# A minibinder on the loops of a carboxypeptidase regulatory-like domain

The surface this binder covers is made mostly of loops, bordered by short stretches of helix and strand. It mixes acidic side chains, lysines and exposed backbone with a small hydrophobic patch, and it belongs to a carboxypeptidase regulatory-like domain-containing protein from Burkholderiaceae. The binder, 63 residues long, meets it chiefly through its second and third helices. All complexes here are modeled, and the binding outcomes are predictions drawn from them, not measurements.

Target sequence: MHKQEPFNQYLPGSRTLFSRNARSARRRRIAVAAVFGTVVICALTWRPARAADEMVIRTMGPVSYVCGGVAEDERAKLAAQEKNFNMGILFTQGPTGEYLSDVDVKLTMDDGQQVATFKAGGPRCLIRAPEGSYNIEASYKGQPKTLKISTGTRNAQLRW

Starting binder: MIRAIYEAALAAGKSNSEIDYLFYKLFKPASYRHYRRYRLAYEAGRADEGDWEQEFQQLLQQQ

Predicted starting complex, target first:
């Protein structure tokens, strides 16, 4: 009797201590927690939609950036801001240089330390970072490209 | 009209960048920027919130 129903085979319901509480609490907790937790986590933690917005200055630690310029008036506004940033890159594709607006970007130092990651909402990105050299790792349609850039260079380009 | 074009382009395998460029080439800047806001709402699951098609048509009539 005291040896815990190994013969009673808790497979159908487990021990009374946790099978009863676990079954009812688990069903309620799983249903509520799974639905609520999934919705909340997806809504709160995964990629705010505005991360890919055009023409918004964002800051990640010591790095600031702004991307945009699919439209000509946006490119003019970015050109007026170039002096406030110390690196710049353009993302294009094809022989005609079509402007890209959905490039994934990772900025790393030479030692591999990642200092920024973002999705570029437009083809032109201006970046301000501490003086030094960086690697820009960019991906479009899953195709990665890497370019080494130093502060002071504002006219870099990656083309797919 | 925005939704139909956007969803058809996605179904044809176009990237968001290719679709954004299409709207930039076809429409004036205000209409293009309205499309960009629509795309962000679509990606967030909120494309049914608001009068996106009515607002787009009003912008087209002003062009």
């Amino acid at each position: 009797m005291h040896k815990q129903e190994p013969f009673n085979q808790y497979l159908p319901g487990s021990r009374t201590l946790f099978s009863r509480n676990a079954r009812s609490a688990r069903r309620r907790r799983i249903a509520v927690a799974a639905v609520f937790g999934t919705v909340v986590i997806c809504a709160l933690t995964w990629r705010p939609a505005r991360a890919a917005d055009e023409m918004v200055i964002r800051t990640m630690g010591p790095v600031s950036y702004v991307c945009g310029g699919v439209a000509e008036d946006e490119r003019a506004k970015l050109a007026a801001q170039e002096k406030n940033f110390n690196m710049g890159i353009l993302f294009t594709q094809g022989p005609t240089g079509e402007y890209l607006s959905d490039v994934d970007v990772k900025l790393t130092m030479d030692d591999g330390q990642q200092v920024a990651t973002f999705k570029a909402g437009g083809p032109r990105c201006l970046i301000r970072a501490p003086e030094g050299s960086y690697n820009i790792e960019a991906s479009y349609k899953g195709q990665p490209k890497t370019l080494k850039i130093s502060t002071g260079t504002r006219n870099a380009q990656l083309r797919w | 009209m925005i939704r139909a074009i956007y969803e058809a382009a996605l179904a044809a395998g176009k990237s968001n960048s290719e679709i954004d460029y299409l709207f930039y080439k076809l429409f004036k800047p205000a209409s293009y920027r309205h499309y960009r806001r629509y795309r962000l709402a679509y990606e967030a699951g909120r494309a049914d919130e608001g009068d996106w098609e009515q607002e787009f048509q009003q912008l087209l009539q002003q062009q």

Each variant is compared with the incumbent, the best design so far, which is initially the starting binder. All edits are to the binder.

## 1. E to F at position 18

The first model carries E to F at position 18, which appears to impair predicted binding severely. In the incumbent, E18 on helix 2 forms a salt bridge with target K141. Phenylalanine offers the lysine a bulky ring in place of a negative charge. The variant has no reliable placement on the target, so blaming the lost charge pair is an inference.

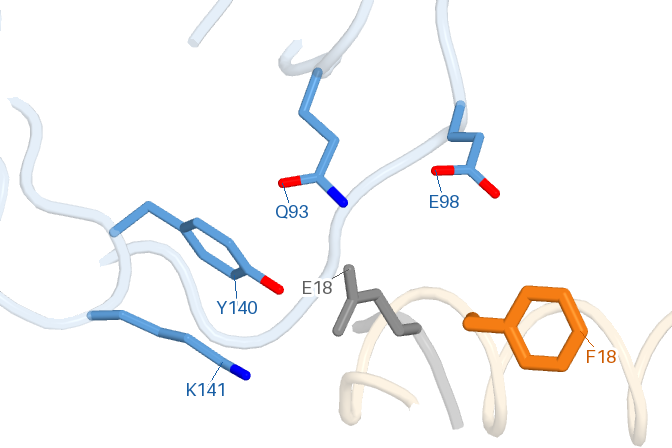
E to F at position 18 near target Y140 and K141, with the old side chain gray, the new one orange and target residues blue. The close-ups each come from a single predicted structure, whose polar contacts are dashed; the description keeps to bonds found in a majority of the models.

## 2. Y to M at position 32

With Y to M at position 32, the binder is predicted to bind far more weakly than the incumbent. Y32, on helix 3, rests against target V70 and A71 and hydrogen-bonds to target E54. Methionine is hydrophobic but has neither a flat ring nor a hydroxyl, which may be why no convincing complex emerges.

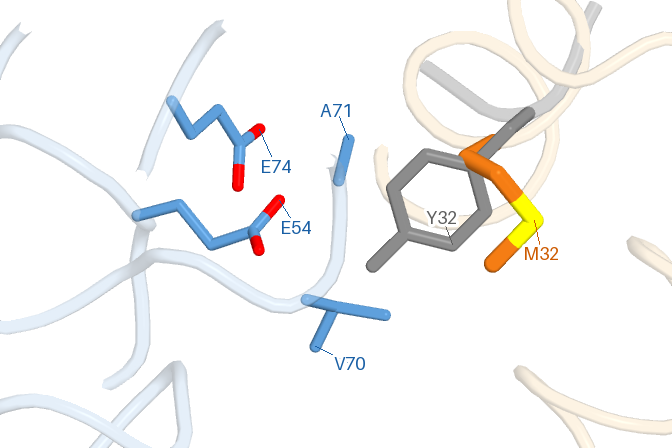
Y to M at position 32, overlaid on the incumbent's pose, with target E54, V70 and A71.

## 3. Y to I at position 21 and R to V at position 36

The modeled interaction loses much of its strength when Y to I at position 21 accompanies R to V at position 36. Binder Y21 lies against target E98, while R36 on helix 3 makes a salt bridge with target E54 and a hydrogen bond to the backbone of target G121. Both replacements are shorter and nonpolar. The binding mode becomes uncertain, and this variant cannot apportion the loss between them.

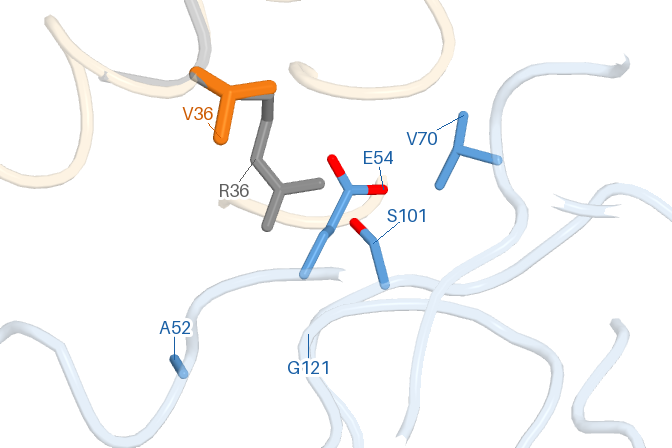
R to V at position 36, overlaid on the incumbent's pose, with target E54 and G121.

## 4. R to N at position 36

Applied alone, R to N at position 36 is predicted to be highly detrimental. Asparagine can donate hydrogen bonds, but it is neutral and probably too short to link target E54 with the G121 backbone as arginine does. The model finds no dependable arrangement, suggesting that polarity is not enough here.

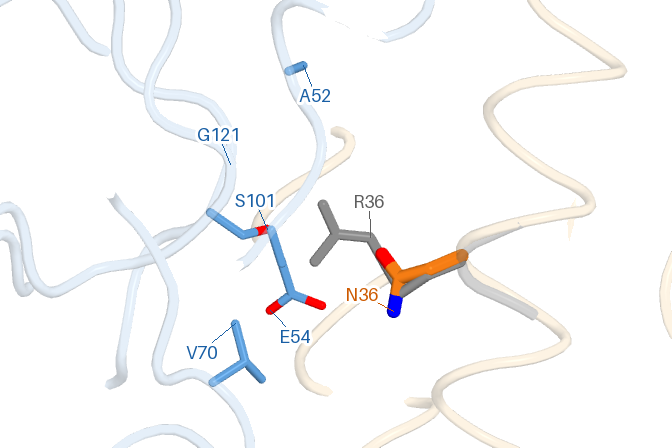
R to N at position 36, superimposed on the incumbent's pose, near target A52, E54 and G121.

## 5. E to I at position 18

Modeled next is E to I at position 18, and it appears to weaken binding greatly. Isoleucine is smaller than the phenylalanine tried earlier, yet it too leaves the binder's placement unresolved. Neither can form the salt bridge to target K141, so loss of charge is a plausible common cause.

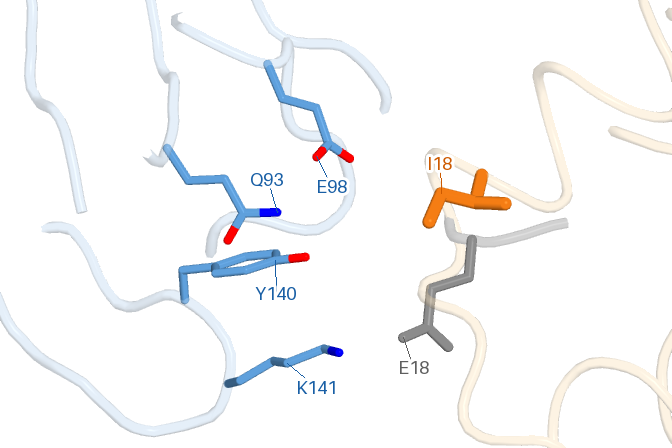
E to I at position 18, with target E98, Y140 and K141.

## 6. R to E at position 36

A binder carrying R to E at position 36 is expected to bind much more weakly than the incumbent. No trustworthy complex results, but in the incumbent's geometry the new carboxylate would face target E54, turning attraction into repulsion. It also cannot donate a hydrogen bond to the backbone of target G121. Like valine and asparagine, glutamate lacks arginine's reach and positive charge.

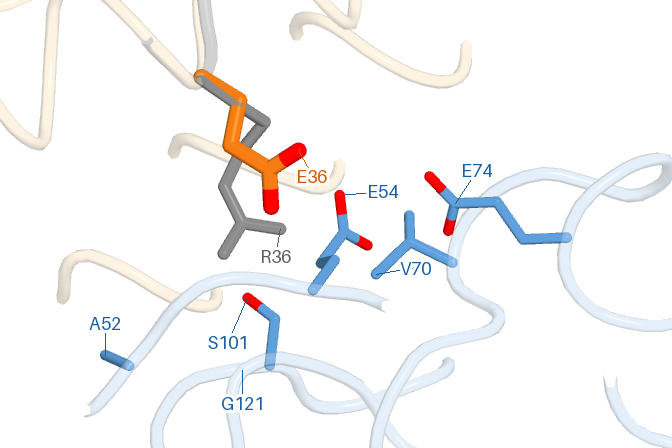
R to E at position 36, overlaid on the incumbent's pose, with target E54, E74 and G121.

## 7. S to R at position 17

The computed interaction of the variant with S to R at position 17 falls far below the incumbent's. S17, near the start of helix 2, nestles against target L100 and Y140 and hydrogen-bonds to the backbone of target S101. So close an approach probably leaves little room for arginine, although the variant's geometry is too uncertain to show a clash.

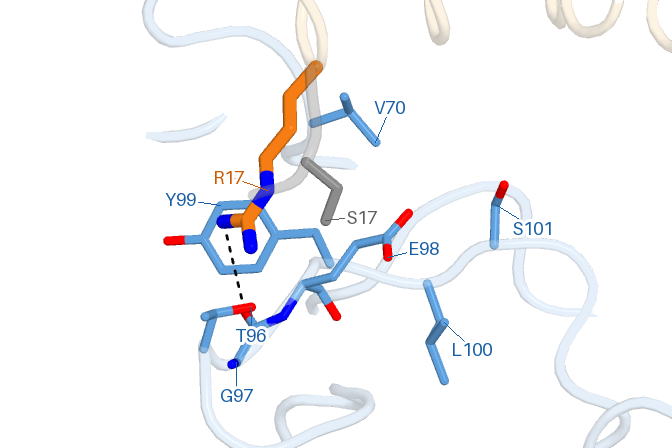
S to R at position 17, beside target E98, Y99, L100 and S101.

## 8. S to E at position 15

In this binder, S to E at position 15 is predicted to be very harmful to binding. From the loop before helix 2, S15 hydrogen-bonds to target Y140 and touches target K141. Glutamate might seem a good partner for that lysine, but no well-defined complex appears. Its length may not fit, or it may cap the start of the helix less well than serine can.

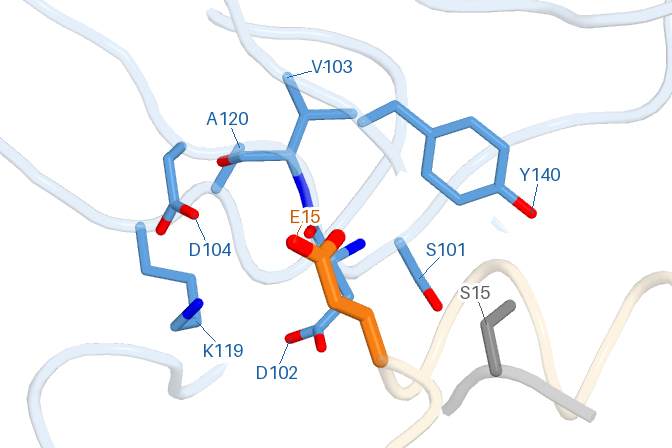
S to E at position 15, superimposed on the incumbent's pose, with target D102, D104 and Y140.

## 9. Y to V at position 24

Here the model carries Y to V at position 24, which appears to enhance predicted binding. Both side chains lie against target V70 and A71 from helix 2, while elsewhere binder S17 loses its contact with target L100. A compact side chain may fit this small hydrophobic patch more easily, but the contacts do not explain the gain. The variant becomes the incumbent.

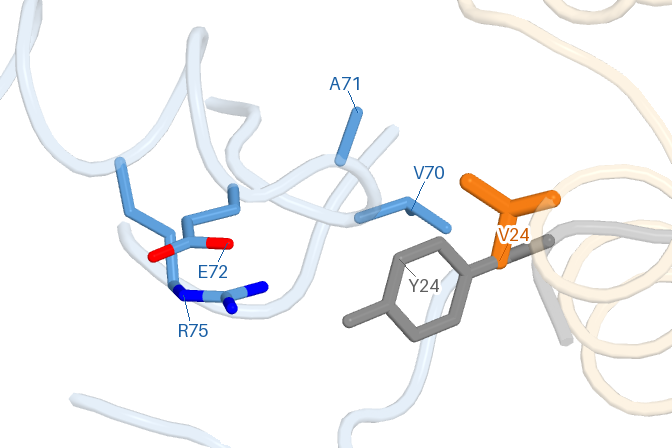
Y to V at position 24, with target V70 and A71.

## 10. S to P at position 17

With S to P at position 17, predicted binding is far weaker than the incumbent's. Proline has no hydroxyl for the backbone of target S101 and only grazes the surface around target L100 and Y140.

The binder shifts: its S15 and N16 lose hydrogen bonds to target Y140 and D102, respectively, and its E18 parts from target K141. New salt bridges from binder R33 and R36 to target E74 evidently do not compensate.

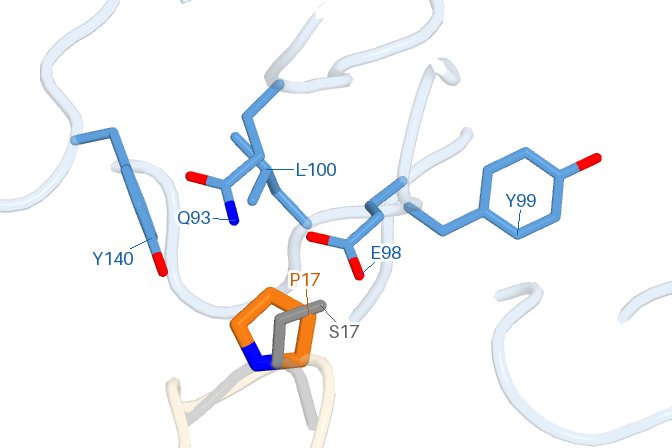
S to P at position 17, with the incumbent laid onto the new pose, near target Y99, L100 and Y140.

## 11. V to S at position 24 and K to G at position 28

The variant with V to S at position 24 and K to G at position 28 gains predicted strength over the incumbent. S24 still touches target V70 but no longer A71, and loop position 28 makes no lasting target contact before or after. Binder Y21 gains contact with target Y99, although binder N16 loses its hydrogen bond to target D102 and binder R33 approaches the like charge of target K77.

Glycine may ease the turn between the helices, but the contacts give no clear explanation and neither edit is isolated. Both are carried forward.

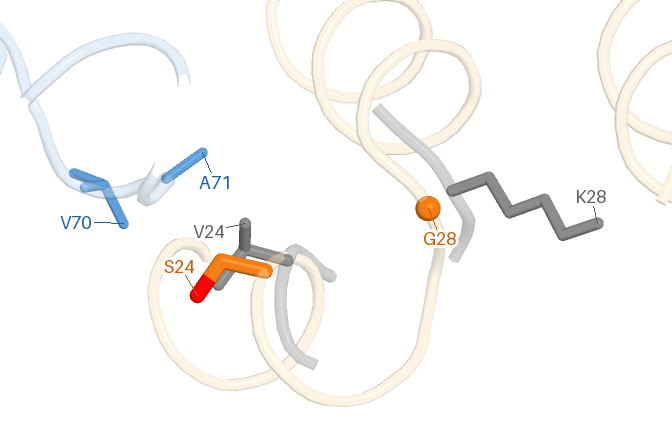
V to S at position 24 and K to G at position 28, with target V70 and A71.

## 12. S to V at position 17 and Y to L at position 32

Together, S to V at position 17 and Y to L at position 32 are predicted to be strongly detrimental. Each removes a hydroxyl: S17 bonds to the backbone of target S101, and Y32 to target E54. The binder finds no credible placement. This agrees with earlier losses at both positions, without showing which edit matters more.

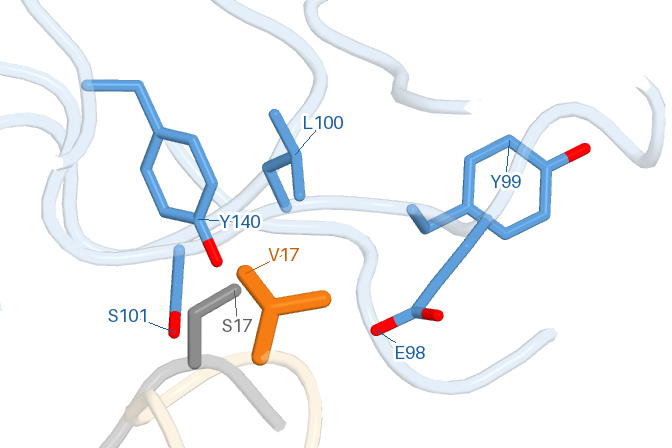
S to V at position 17, overlaid on the incumbent's pose, with target L100, S101 and Y140.

## 13. D to G at position 20

What is modeled in this case is D to G at position 20, and it appears to impair binding sharply. D20, on helix 2, hydrogen-bonds to target S101 while sitting near the like charge of target D102. Glycine would relieve that repulsion, but it forfeits the bond and tends to destabilize helices. Either cost could explain why the complex becomes ill-defined.

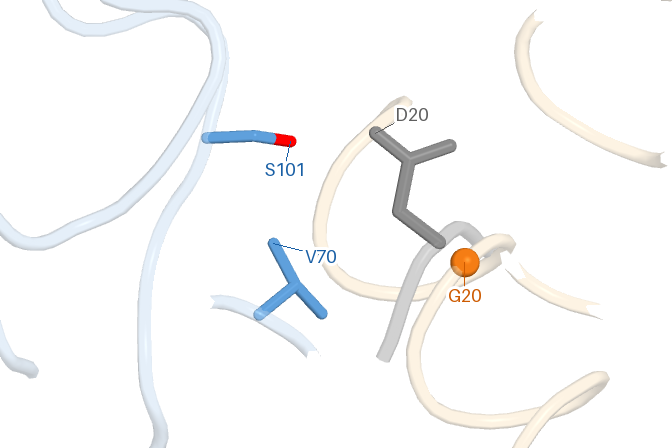
D to G at position 20, superimposed on the incumbent's pose, with target V70 and S101.

## 14. E to W at position 18 and R to N at position 36

The binder with E to W at position 18 and R to N at position 36 is computed to bind far more weakly than the incumbent. Neutral replacements cannot keep the salt bridges to target K141 and E54, and asparagine is unlikely to reach the backbone of target A52 and G121 as R36 now does. No clear binding mode remains. The asparagine was already damaging alone, so tryptophan's share is unknown.

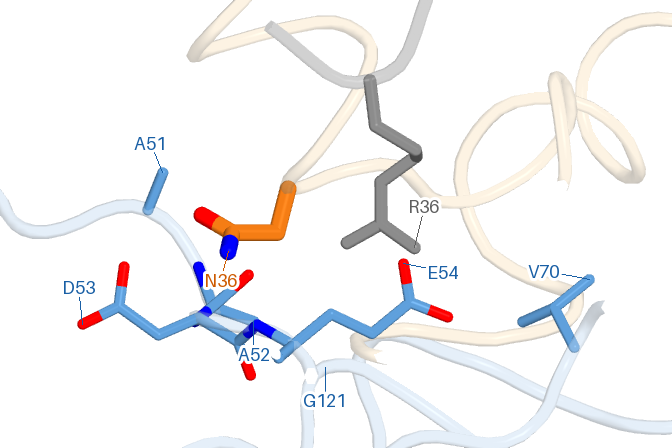
R to N at position 36, overlaid on the incumbent's pose, with target A52, E54 and G121.

## 15. D to F at position 20 and Y to F at position 32

The predicted interaction weakens greatly with D to F at position 20 and Y to F at position 32. F32 keeps a ring suited to target V70 and A71 but lacks the hydroxyl for target E54. F20 puts bulk where aspartate bonds to target S101. With both changed and the placement in doubt, the value of the tyrosine hydroxyl alone stays open.

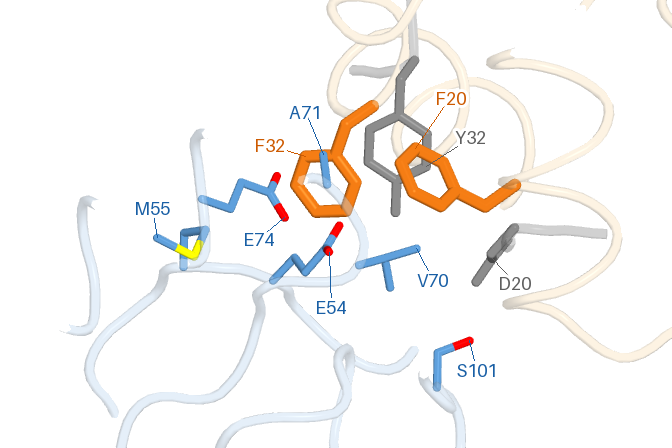
D to F at position 20 and Y to F at position 32, overlaid on the incumbent's pose, with target E54, V70, A71 and S101.

## 16. Y to R at position 21

Applied to the incumbent, Y to R at position 21 is predicted to be beneficial. On helix 2, tyrosine leans against target E98 and Y99. Arginine still lies along E98, adds a salt bridge to it and hydrogen-bonds to the Y99 backbone, a better chemical match that probably accounts for the gain.

Nearby, binder N16 regains its hydrogen bond to target D102. Binder S17 takes over from S15 in bonding to target Y140, and its packing moves from target S101 and Y140 to L100. The edit is kept.

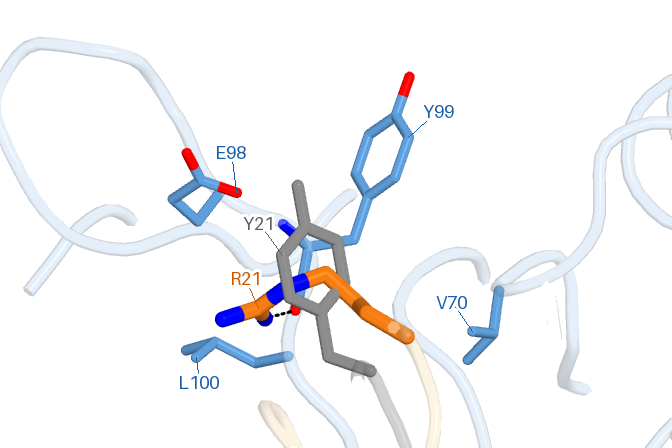
Y to R at position 21, with target E98, Y99 and L100.

## What the target asks of a binder

Variant 16 is the best of the series and is predicted to bind far better than the start, from which it differs by R21, S24 and G28.

Final binder: MIRAIYEAALAAGKSNSEIDRLFSKLFGPASYRHYRRYRLAYEAGRADEGDWEQEFQQLLQQQ

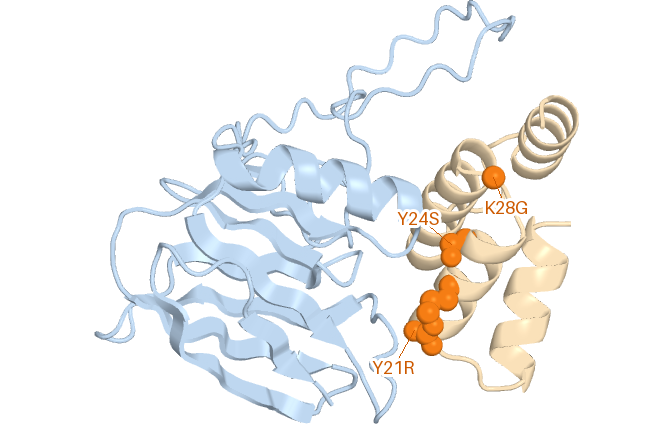
The whole final complex, with the target pale blue, the binder pale orange and side chains that differ from the start as orange spheres.

The predictions favor arginine where a target carboxylate lies beside exposed backbone: binder R36 at target E54 and G121, and binder R21 at target E98 and Y99. Binder R33 and R39 also pair with target D73 and D102, respectively, though neither is varied.

At the hydrophobic patch of target V70 and A71, they favor tyrosine at binder position 32, which also reaches target E54, and a small residue at position 24. Serine there is supported only alongside G28.

Around target S101 and Y140, they favor short hydrogen-bonding side chains, namely binder S15, S17 and D20, with glutamate at position 18. S15 and E18 make no steady contact in the final model, but every earlier replacement of either fares badly.

The things to avoid, by these predictions, are shortening R36 or reversing its charge, crowding the serines at positions 15 and 17, putting an aliphatic residue at 32, and stripping the polar groups from positions 17, 18 and 20.